# Fitting an antibody to the charged helices and loops of a DUF1893 protein

A protein surface rich in charged side chains poses an awkward chemical problem. Water already serves those groups well, so a binder that covers them has to replace the interactions it takes away, while also fitting the shape beneath. The site here is such a surface, with acidic and basic residues spread across helices and loops. It belongs to a DUF1893 domain-containing protein from Falseniella ignava, and the binder is an antibody Fv.

The target sequence, which may be one domain of the protein: MTLESVIKLLHDEDYALVIEHQEQVYPFEGRGIRPLYEVYRHQKALLNQSLVADKVSGKAHAMLCVAGGAKAVYADLMSADATEIYQSNGIHYEYGQSVPHILNRDRSDLCPIEQLAGDLTPDCVESLCIRIESFFEKIAQNQKGK

The starting heavy and light variable domains: VH: EVKLLESGPGLVQPSQTLSLTCTVSGFSLTFYIDSWVRQPPGKGLEWIAAINDFDSTEYNSALKSRLSINRDTSKSQVFLKMNSLQTEDTAIYFCTRGPAGSAPQYWGPGTMVTVSS VL: DIQMTQSPPSLSASLGDKVTITCQASQDILGKLAWYQQKPGKAPRQLIRYAELLALGTPSRFSGSGSGRDFSFSISNVASEDIASYYCLQFRNGRTFGAGTKLEIK

Co-folded model of the target and the binder:
């Protein structure tokens, strides 16, 4: 399979994430980094030698793709940090648009997930996962505390 | 509100070791990086060292051989040691805190260190 | 190591002017640049984050722009309270301040 065919499925079916692994295609729904993060935590083998298409790839996303062993990654929007990580690790990457940083919706600050990845070296994926879990727990607690 | 307060010896003799302490209160950041920045009288700002909430350290390459930065999270303190002081190390030393991987957001008032015989 | 070249070293303006200060990095810093204001005898204050984002409490007459190696900081409608020294800071690898720009009002 080609990265082009994986990208086409992402766009035509409006999935959040599409992974090709060993000639099988795995589409995912959801938002933000959560679909990729869940794959990394619970189905990490799917990332090994995979083709990945997502809507956004920032530093956190790139760290997970590299740690999972992805072969090639496409994103509609890709940050400068993500391209540095893919280049440094020999991962083929393509994008619709390149940006210096992934911003929040109103463009007043960095995306929260990108802030969590901020100072981590690309090989500190365990620390990244701890921060992502803490962030998700904080969001869940805020909604239940109502 | 976040406050940083530096403390140090004030006057130190050449060849001695500088020890500075920064005490942080009013904590508001979950993940952060702390830095020391100095400013010689009448001159610009010079970054010295940084340490993050995972104890990863960075040093100014020109000073690295003389520097050690450490922290004690139980006391909310950050420490700077600088060996082999010279008169050129006379400066105001600022403690800073910012979001992890980012630039300084909060600054202490600074502490003056004079290196003189 | 990343070097920062800030210019001009000093700048004289009239009230209401627009002024611009530049910083050039020795290599691409991926937009990881901040701008600081320092008044005499005070600690620096962060004005701009990530080249273009206003820090908390920064008046909108302050702005930043740039990418790659080349960055600009501007003050529109200069006021007397803007008398200060201004510094850029790169934070891609280590931290490096520019040499500073002293702003004076005529």
């Amino acid at each position: 399979m080609t990265l082009e065919s994986v990208i086409k499925l992402l766009h035509d079916e409006d999935y959040a994430l599409v992974i090709e692994h060993q000639e099988q295609v795995y589409p995912f729904e959801g938002r933000g980094i959560r679909p990729l993060y869940e794959v990394y935590r619970h189905q990490k083998a799917l990332l090994n030698q995979s083709l990945v298409a997502d809507k956004v790839s920032g530093k956190a996303h790139a760290m997970l793709c590299v740690a999972g062993g992805a072969k090639a990654v496409y994103a509609d929007l890709m940050s400068a940090d993500a391209t540095e990580i893919y280049q440094s690790n020999g991962i083929h990457y393509e994008y619709g648009q390149s940006v210096p940083h992934i911003l929040n919706r109103d463009r007043s600050d960095l995306c929260p997930i990108e802030q969590l990845a901020g100072d981590l070296t690309p090989d500190c994926v365990e620390s990244l996962c701890i921060r992502i879990e803490s962030f998700f727990e904080k969001i869940a607690q805020n909604q239940k505390g109502k | 509100e976040v406050k940083l307060l530096e403390s140090g010896p004030g006057l130190v003799q050449p060849s001695q070791t500088l020890s500075l302490t920064c005490t942080v209160s009013g904590f508001s950041l979950t993940f952060y990086i702390d830095s020391w920045v100095r400013q010689p009288p009448g001159k610009g700002l010079e970054w010295i060292a940084a340490i993050n909430d995972f104890d990863s350290t960075e040093y100014n390459s020109a000073l690295k051989s003389r520097l050690s930065i450490n922290r004690d999270t139980s006391k909310s303190q950050v420490f700077l040691k600088m060996n082999s002081l010279q008169t050129e190390d006379t400066a105001i030393y600022f403690c800073t805190r910012g979001p992890a991987g980012s630039a300084p957001q909060y600054w202490g008032p600074g502490t003056m260190v004079t290196v003189s015989s | 190591d990343i070097q920062m070249t800030q210019s001009p070293p000093s700048l004289s303006a009239s009230l209401g002017d627009k002024v611009t200060i530049t910083c050039q990095a020795s290599q691409d810093i991926l937009g990881k640049l901040a701008w600081y204001q320092q008044k005499p005898g005070k600690a620096p204050r962060q004005l701009i984050r990530y080249a273009e984002l206003l820090a908390l409490g920064t008046p909108s007459r302050f702005s930043g722009s740039g990418s790659g190696r080349d960055f600009s900081f501007s003050i529109s409608n200069v006021a007397s309270e803007d008398i200060a020294s201004y510094y850029c800071l790169q934070f891609r690898n280590g931290r490096t301040f520019g040499a500073g720009t002293k702003l004076e009002i005529k």

Antibody residues carry the prefix H: for the heavy chain or L: for the light chain, and target residues have no prefix. Numbering runs sequentially along each chain and follows no antibody scheme. The structures and binding outcomes here are all computer predictions, not measurements.

Each variant is made from, and compared with, the parent sequence, meaning the best design up to that point. Its mutations are carried forward only if it comes out ahead.

## The heavy-chain loops near Asp119 and Arg131

The first variant puts leucine in place of H:Gly101, a CDR-H3 residue that just grazes the target's Gly118 and Asp119. It comes out behind in the prediction. No reliable structure of the complex emerges, so the reason has to be inferred: glycine needs little room and allows unusual backbone angles, and leucine gives up both advantages.

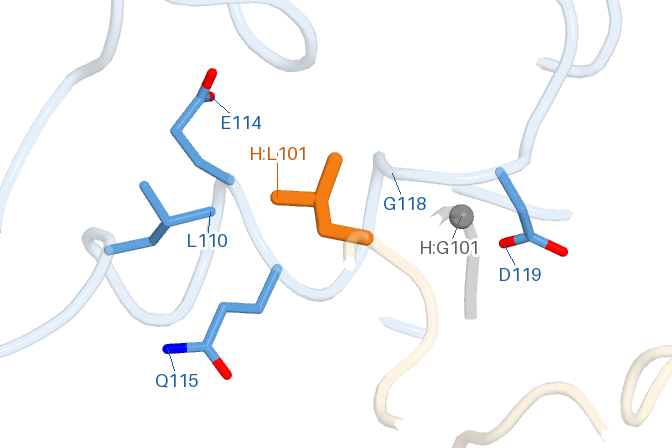
Leucine in place of H:Gly101 near target Gln115, Gly118 and Asp119, with the old side chain in gray, the new one in orange and target residues in blue. Here and below, any dashes link polar atoms that lie close in one sampled model; the text follows the consensus of the predictions, so the two can differ.

The next variant combines tryptophan in place of H:Thr30, tyrosine in place of H:Phe31 and tyrosine in place of L:Gly31. In CDR-H1, the threonine brushes Lys138 and the phenylalanine rests against Leu116 and Arg131, while the CDR-L1 glycine lightly meets His101. The prediction puts this variant far behind, with no dependable placement on the target. Every mutation adds bulk, so crowding is plausible, though none can be singled out.

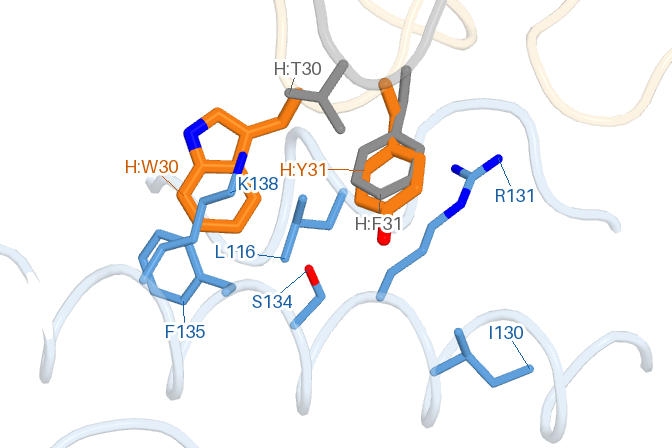
Tryptophan in place of H:Thr30 and tyrosine in place of H:Phe31, with target Leu116, Arg131 and Lys138.

## The salt bridges to Glu84, Asp109 and Arg131

Phenylalanine in place of H:Tyr32 comes together with lysine in place of L:Arg92. The CDR-H1 tyrosine has no lasting contact with the target, whereas the CDR-L3 arginine forms a salt bridge with Glu84, on a target helix. The variant comes out about level in the prediction, and the parent sequence stays. Lysine keeps the salt bridge and phenylalanine remains unengaged, which suggests that either positive side chain can serve Glu84.

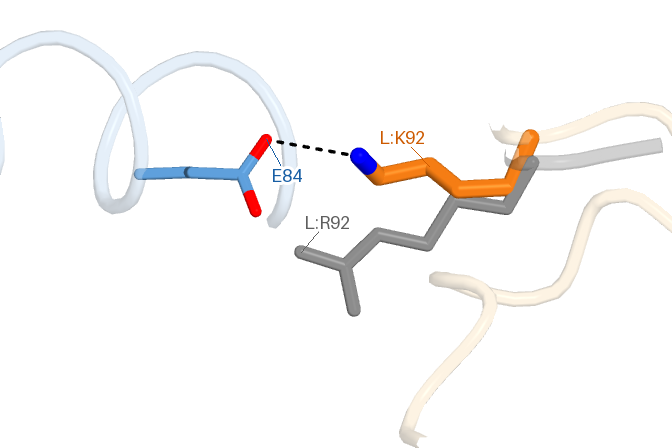
Lysine in place of L:Arg92, with target Glu84.

Another salt bridge joins the framework residue L:Arg49 to Asp109 in a target loop. With proline in place of L:Arg49, the design comes out far behind in the prediction, and its position on the target becomes uncertain. Proline cannot donate a hydrogen bond and often distorts a beta strand, so the cost may lie in the local fold as well as in the lost polar contact.

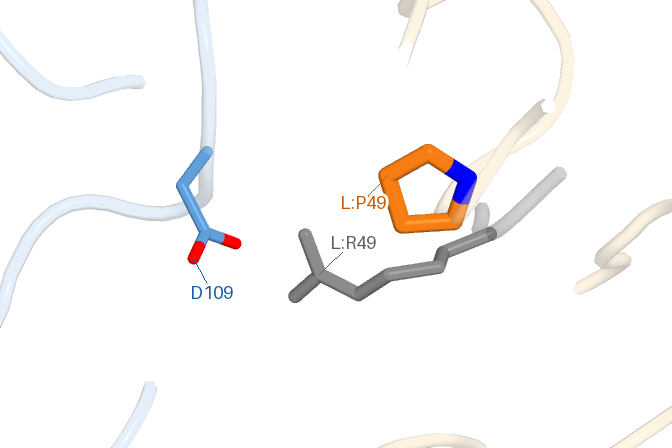
Proline in place of L:Arg49, with target Asp109.

On the heavy chain, histidine in place of H:Asp53 is paired with arginine in place of H:Gly101. The CDR-H2 aspartate has mixed surroundings, forming a salt bridge with Arg131 while lying near the like charge of Asp119. The glycine skims Gly118 and Asp119. This pair lands far behind in the prediction and yields no trustworthy complex. Any relief of repulsion may be outweighed by the lost bridge, or by another large side chain at the glycine position.

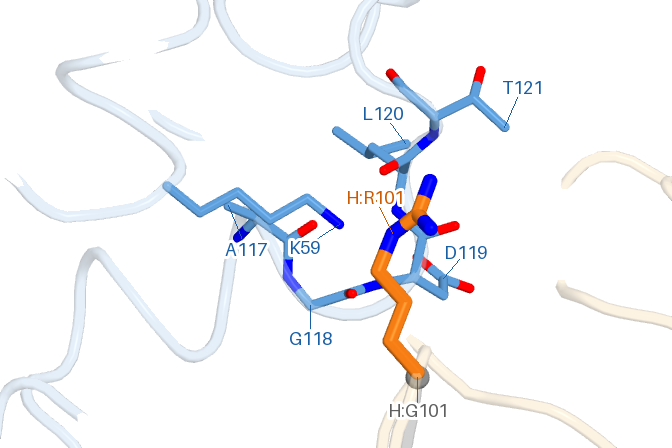
Arginine in place of H:Gly101, laid onto the parent's pose, with target Lys59, Gly118 and Asp119.

## The aromatic contacts and their neighbors

In CDR-L2, L:Tyr50 lays its ring against His101 and Leu110. Aspartate in place of L:Tyr50, as the only mutation, comes out far behind in the prediction. There is no settled arrangement to inspect, but a short carboxylate is a poor stand-in for a broad ring. It would cover less surface and bring a water-loving charge up against a leucine.

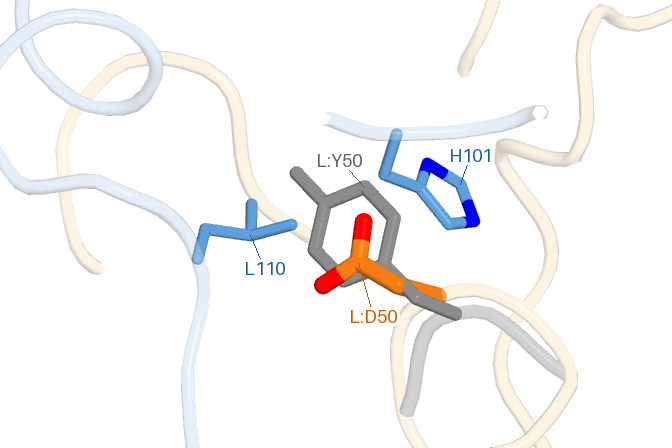
Aspartate in place of L:Tyr50, with target His101 and Leu110.

The following variant has tyrosine in place of H:Phe54 and histidine in place of L:Lys32. The CDR-H2 phenylalanine leans on Ser127 and Arg131, and the CDR-L1 lysine makes a salt bridge with Asp81. In the prediction it falls far behind, without a clear docking geometry. A mostly neutral histidine may fail to replace the lysine's bond, or the added hydroxyl may fit badly on the heavy-chain side.

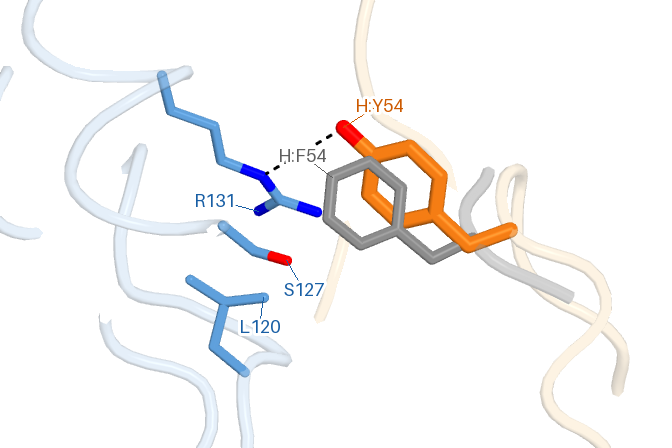
Tyrosine in place of H:Phe54, with target Leu120, Ser127 and Arg131.

## The light chain across Asp81 and Asp109

Threonine in place of L:Lys32 and asparagine in place of L:Arg49 change the salt-bridge partners of Asp81 and Asp109, respectively. The variant comes out far behind in the prediction, and its contacts cannot be assigned. Both replacements are shorter as well as neutral, so lost reach is as plausible an explanation as lost charge.

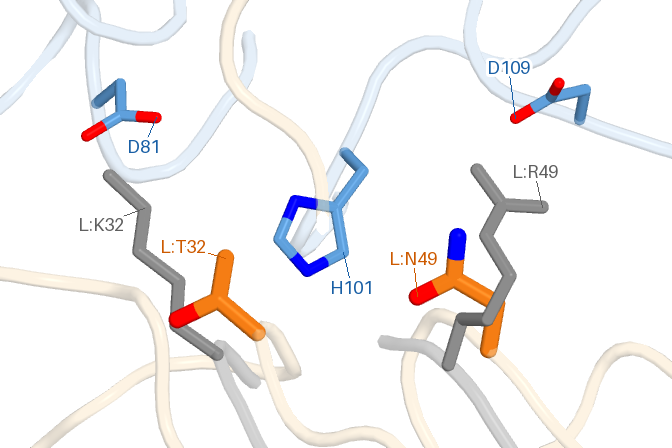
Threonine in place of L:Lys32 and asparagine in place of L:Arg49, with target Asp81, His101 and Asp109.

Next come histidine in place of H:Tyr32 and tyrosine in place of L:Leu30. The old heavy-chain residue has no consistent partner, while the CDR-L1 leucine sits against Ala80 and Glu84 on the helix. The prediction places this variant behind and leaves the complex unresolved. Tyrosine could be too large for that spot, although the heavy-chain mutation could also disturb its own loop.

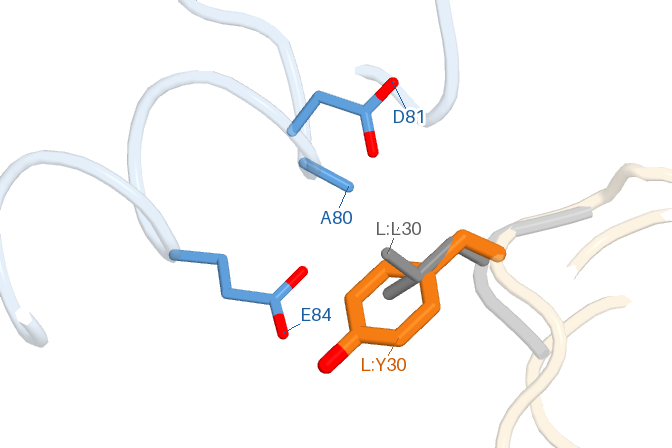
Tyrosine in place of L:Leu30, with target Ala80, Asp81 and Glu84.

Aspartate in place of L:Tyr50 appears again, now with arginine in place of L:Leu53. In the parent sequence, the tyrosine covers His101 and Leu110, and its CDR-L2 neighbor lies against Asp109. The combination comes out far behind in the prediction, with no credible bound structure. The aspartate alone already gives a large loss, so this says little about arginine except that it does not rescue the design.

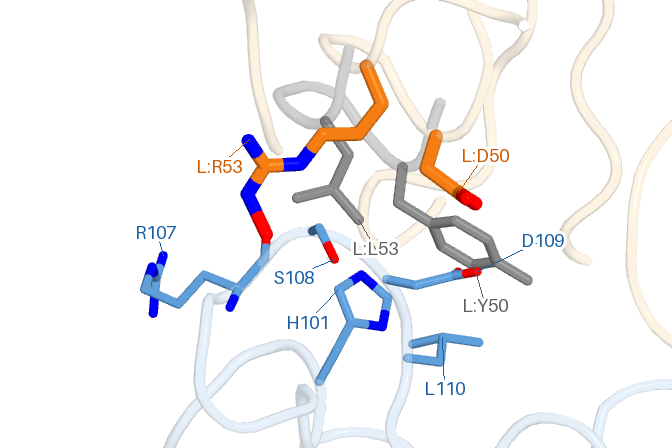
Aspartate in place of L:Tyr50 and arginine in place of L:Leu53, with target His101, Arg107, Asp109 and Leu110.

## CDR-H3 beside Gln115

H:Ala100 makes only glancing contact with Gln115, Gly118, Asp119 and Arg131. Tyrosine in place of H:Ala100 comes out behind in the prediction, and where the ring would settle is unclear. As with the adjacent glycine, the likely lesson is that light contact does not always mean there is room to fill.

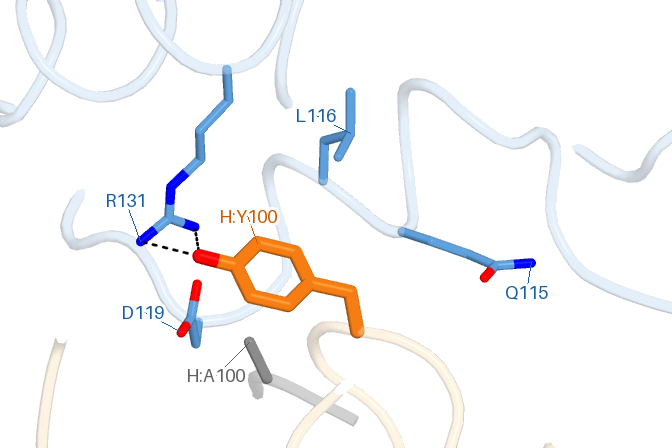
Tyrosine in place of H:Ala100, with target Gln115, Leu116, Asp119 and Arg131.

## The acidic helix and the His101 loop

One variant brings together serine in place of H:Phe54, threonine in place of L:Leu30 and asparagine in place of L:Arg92. The phenylalanine contacts Ser127 and Arg131, the leucine meets Ala80 and Glu84, and the arginine pairs with Glu84. The result is behind in the prediction, with no well-defined interface. Shortening both light-chain residues may loosen the hold on the helix, but the serine's share cannot be separated out.

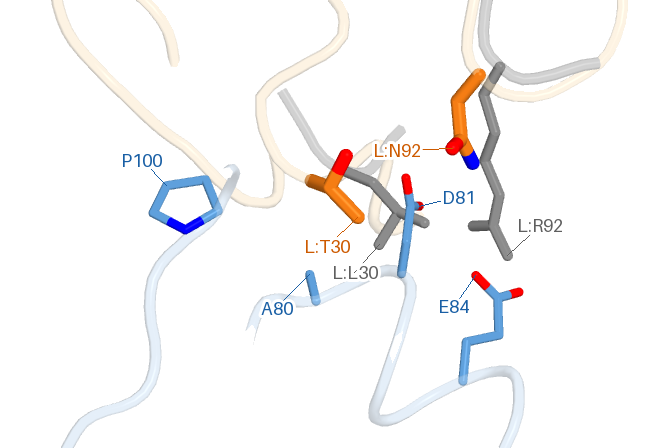
Threonine in place of L:Leu30 and asparagine in place of L:Arg92, with target Ala80, Asp81 and Glu84.

Histidine in place of L:Leu30 changes only the residue lying against Ala80 and Glu84. This variant comes out ahead in the prediction and becomes the parent sequence. Histidine preserves that packing and adds a hydrogen bond to Asp81. Its compact ring probably suits the site because it covers the helix much as leucine does while offering a donor to a nearby carboxylate. Tyrosine and threonine can donate too, but they hold their donors at quite different distances from the backbone.

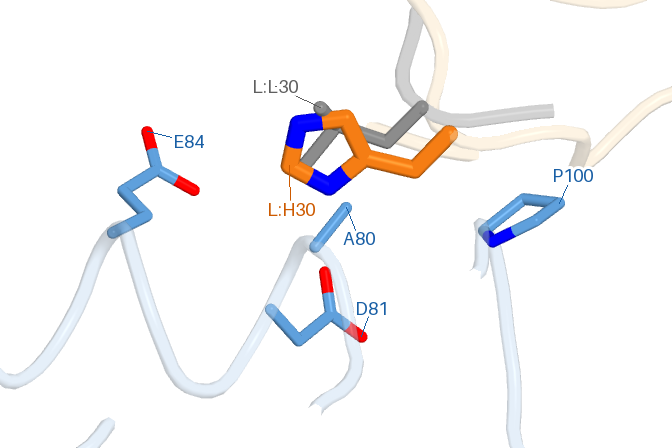
Histidine in place of L:Leu30, with target Ala80, Asp81 and Glu84.

On that background, a variant introduces tyrosine in place of L:Lys32, histidine in place of L:Arg49 and alanine in place of L:Leu53. The lysine and arginine form the salt bridges to Asp81 and Asp109, and the leucine rests on Ser108 and Asp109. It comes out far ahead in the prediction, and all three mutations join the parent sequence.

L:Tyr32 hydrogen-bonds to Asp81, lies against both Asp81 and His101, and makes a backbone hydrogen bond with His101. L:His49 stays in contact with Asp109 and hydrogen-bonds to the backbone of Ser108, while L:Ala53 sits against Ser108. Unchanged residues respond as well. L:His30 shifts its hydrogen bond from Asp81 to Glu84, L:Gly31 gains a backbone hydrogen bond with His101, and L:Glu52 now meets Leu103.

One reading is that rings combining packing with hydrogen bonding do more here than flexible, exposed salt bridges, and that the small alanine lets the target loop settle closer. The gain belongs to the set, since no variant isolates any of its members.

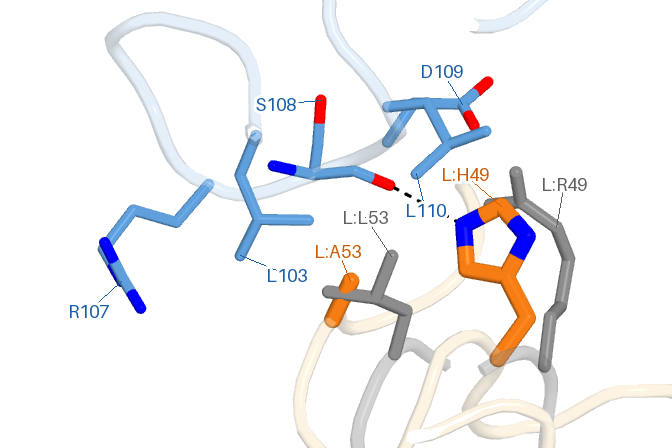
Histidine in place of L:Arg49 and alanine in place of L:Leu53, with target Leu103, Ser108 and Asp109.

The next variant carries arginine in place of L:His30, arginine in place of L:His49 and isoleucine in place of L:Ala53. Beforehand, L:His30 touches Ala80 and bonds to Glu84, L:His49 engages Ser108 and Asp109, and the alanine abuts Ser108. The prediction leaves it far behind, with no reliable fit. Although arginine complements the nearby acids in charge, these longer or bulkier side chains may disrupt the close approach of the light chain.

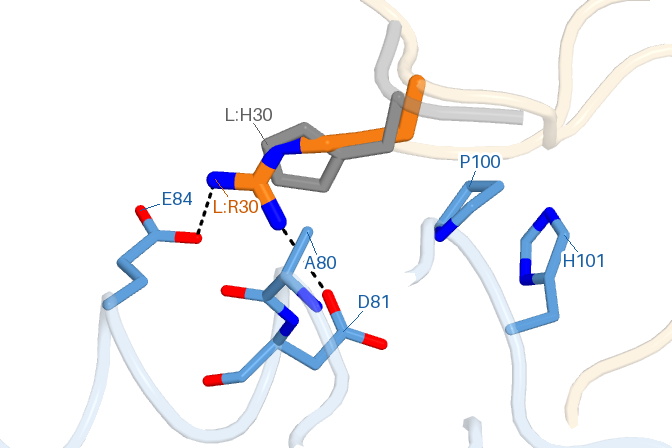
Arginine in place of L:His30, with target Ala80, Asp81 and Glu84.

Glutamine in place of H:Phe54 then accompanies lysine in place of L:Arg92. By now the phenylalanine only brushes Arg131, while the arginine still pairs with Glu84. This variant comes out ahead in the prediction, and both mutations are carried forward. Lysine retains the salt bridge, glutamine finds no steady partner, and L:His30 gains packing and a hydrogen bond with Asp81.

The contacts of the mutated residues do not explain the gain. Glutamine may suit a largely exposed position, or the light chain may sit a little differently. The earlier level result with this lysine came in another background, so it cannot settle which mutation matters.

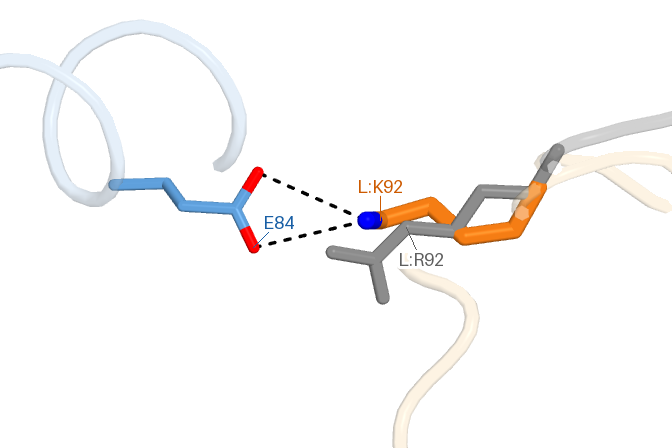
Lysine in place of L:Arg92, beside target Glu84.

Another variant puts arginine in place of L:His30, lysine in place of L:Tyr32 and arginine in place of L:His49. In the parent sequence, L:His30 contacts Ala80 and Asp81, the tyrosine spans Asp81 and His101, and L:His49 meets Ser108 and Asp109. It comes out far behind in the prediction and has no convincing bound arrangement. Two of these mutations restore starting residues that once made salt bridges, which suggests that charge pairing does not make up for the fit of the rings.

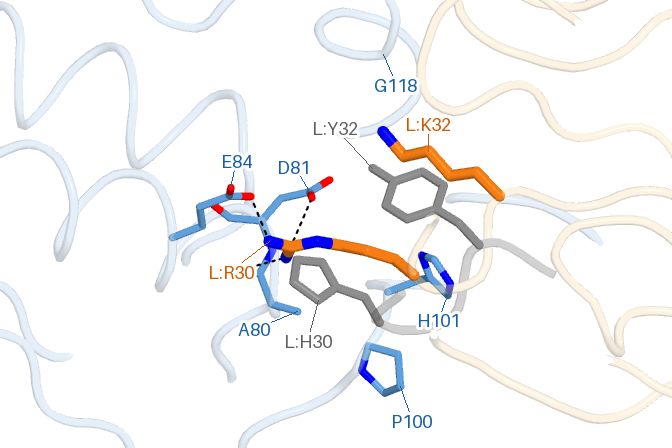
Arginine in place of L:His30 and lysine in place of L:Tyr32, with target Ala80, Asp81, Glu84 and His101.

## The whole interface

The best design overall carries H:Gln54, L:His30, L:Tyr32, L:His49, L:Ala53 and L:Lys92. It comes out far ahead of the starting antibody in the prediction, and its interface is modelled with confidence.

Its sequence: VH: EVKLLESGPGLVQPSQTLSLTCTVSGFSLTFYIDSWVRQPPGKGLEWIAAINDQDSTEYNSALKSRLSINRDTSKSQVFLKMNSLQTEDTAIYFCTRGPAGSAPQYWGPGTMVTVSS VL: DIQMTQSPPSLSASLGDKVTITCQASQDIHGYLAWYQQKPGKAPRQLIHYAEALALGTPSRFSGSGSGRDFSFSISNVASEDIASYYCLQFKNGRTFGAGTKLEIK

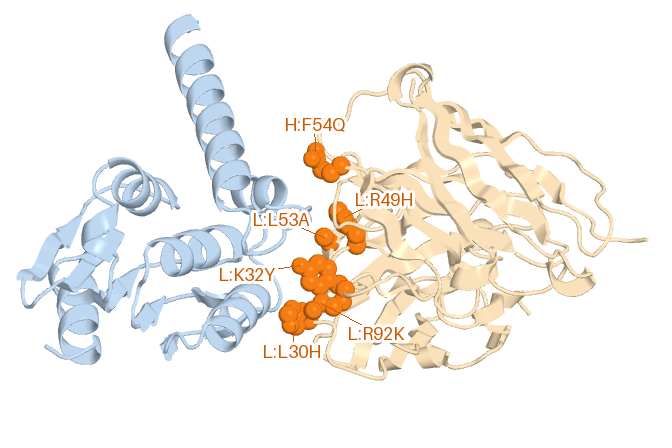
The final complex, with the target in pale blue, the binder in pale orange and the side chains that differ from the start as orange spheres.

The predictions favor an interface carried mainly by the light chain. At the acidic helix, they favor hydrogen-bonding rings, L:His30 and L:Tyr32, against Asp81, with a positive side chain at L:92 for Glu84. Along the target loop, they favor an aromatic L:Tyr50 over His101 and Leu110, together with L:His49 and a small L:Ala53 beside Ser108. Around these, L:Gly31 bonds with His101, L:Ser67 rests against Pro100, and L:Glu52 contacts Leu103 and forms a salt bridge with Arg107.

The heavy chain plays a smaller part, with H:Phe31 against Arg131 and H:Asn52 hydrogen-bonded to Asp119. In this setting, position H:54 needs no aromatic ring.

The predictions disfavor bulk at H:100 and H:101, proline at L:49 and aspartate at L:50. They also disfavor exchanging the light chain's polar rings, as a group, for long positive side chains. On this target, the best predicted binding comes from side chains that cover the acidic surface and hydrogen-bond to it at the same time.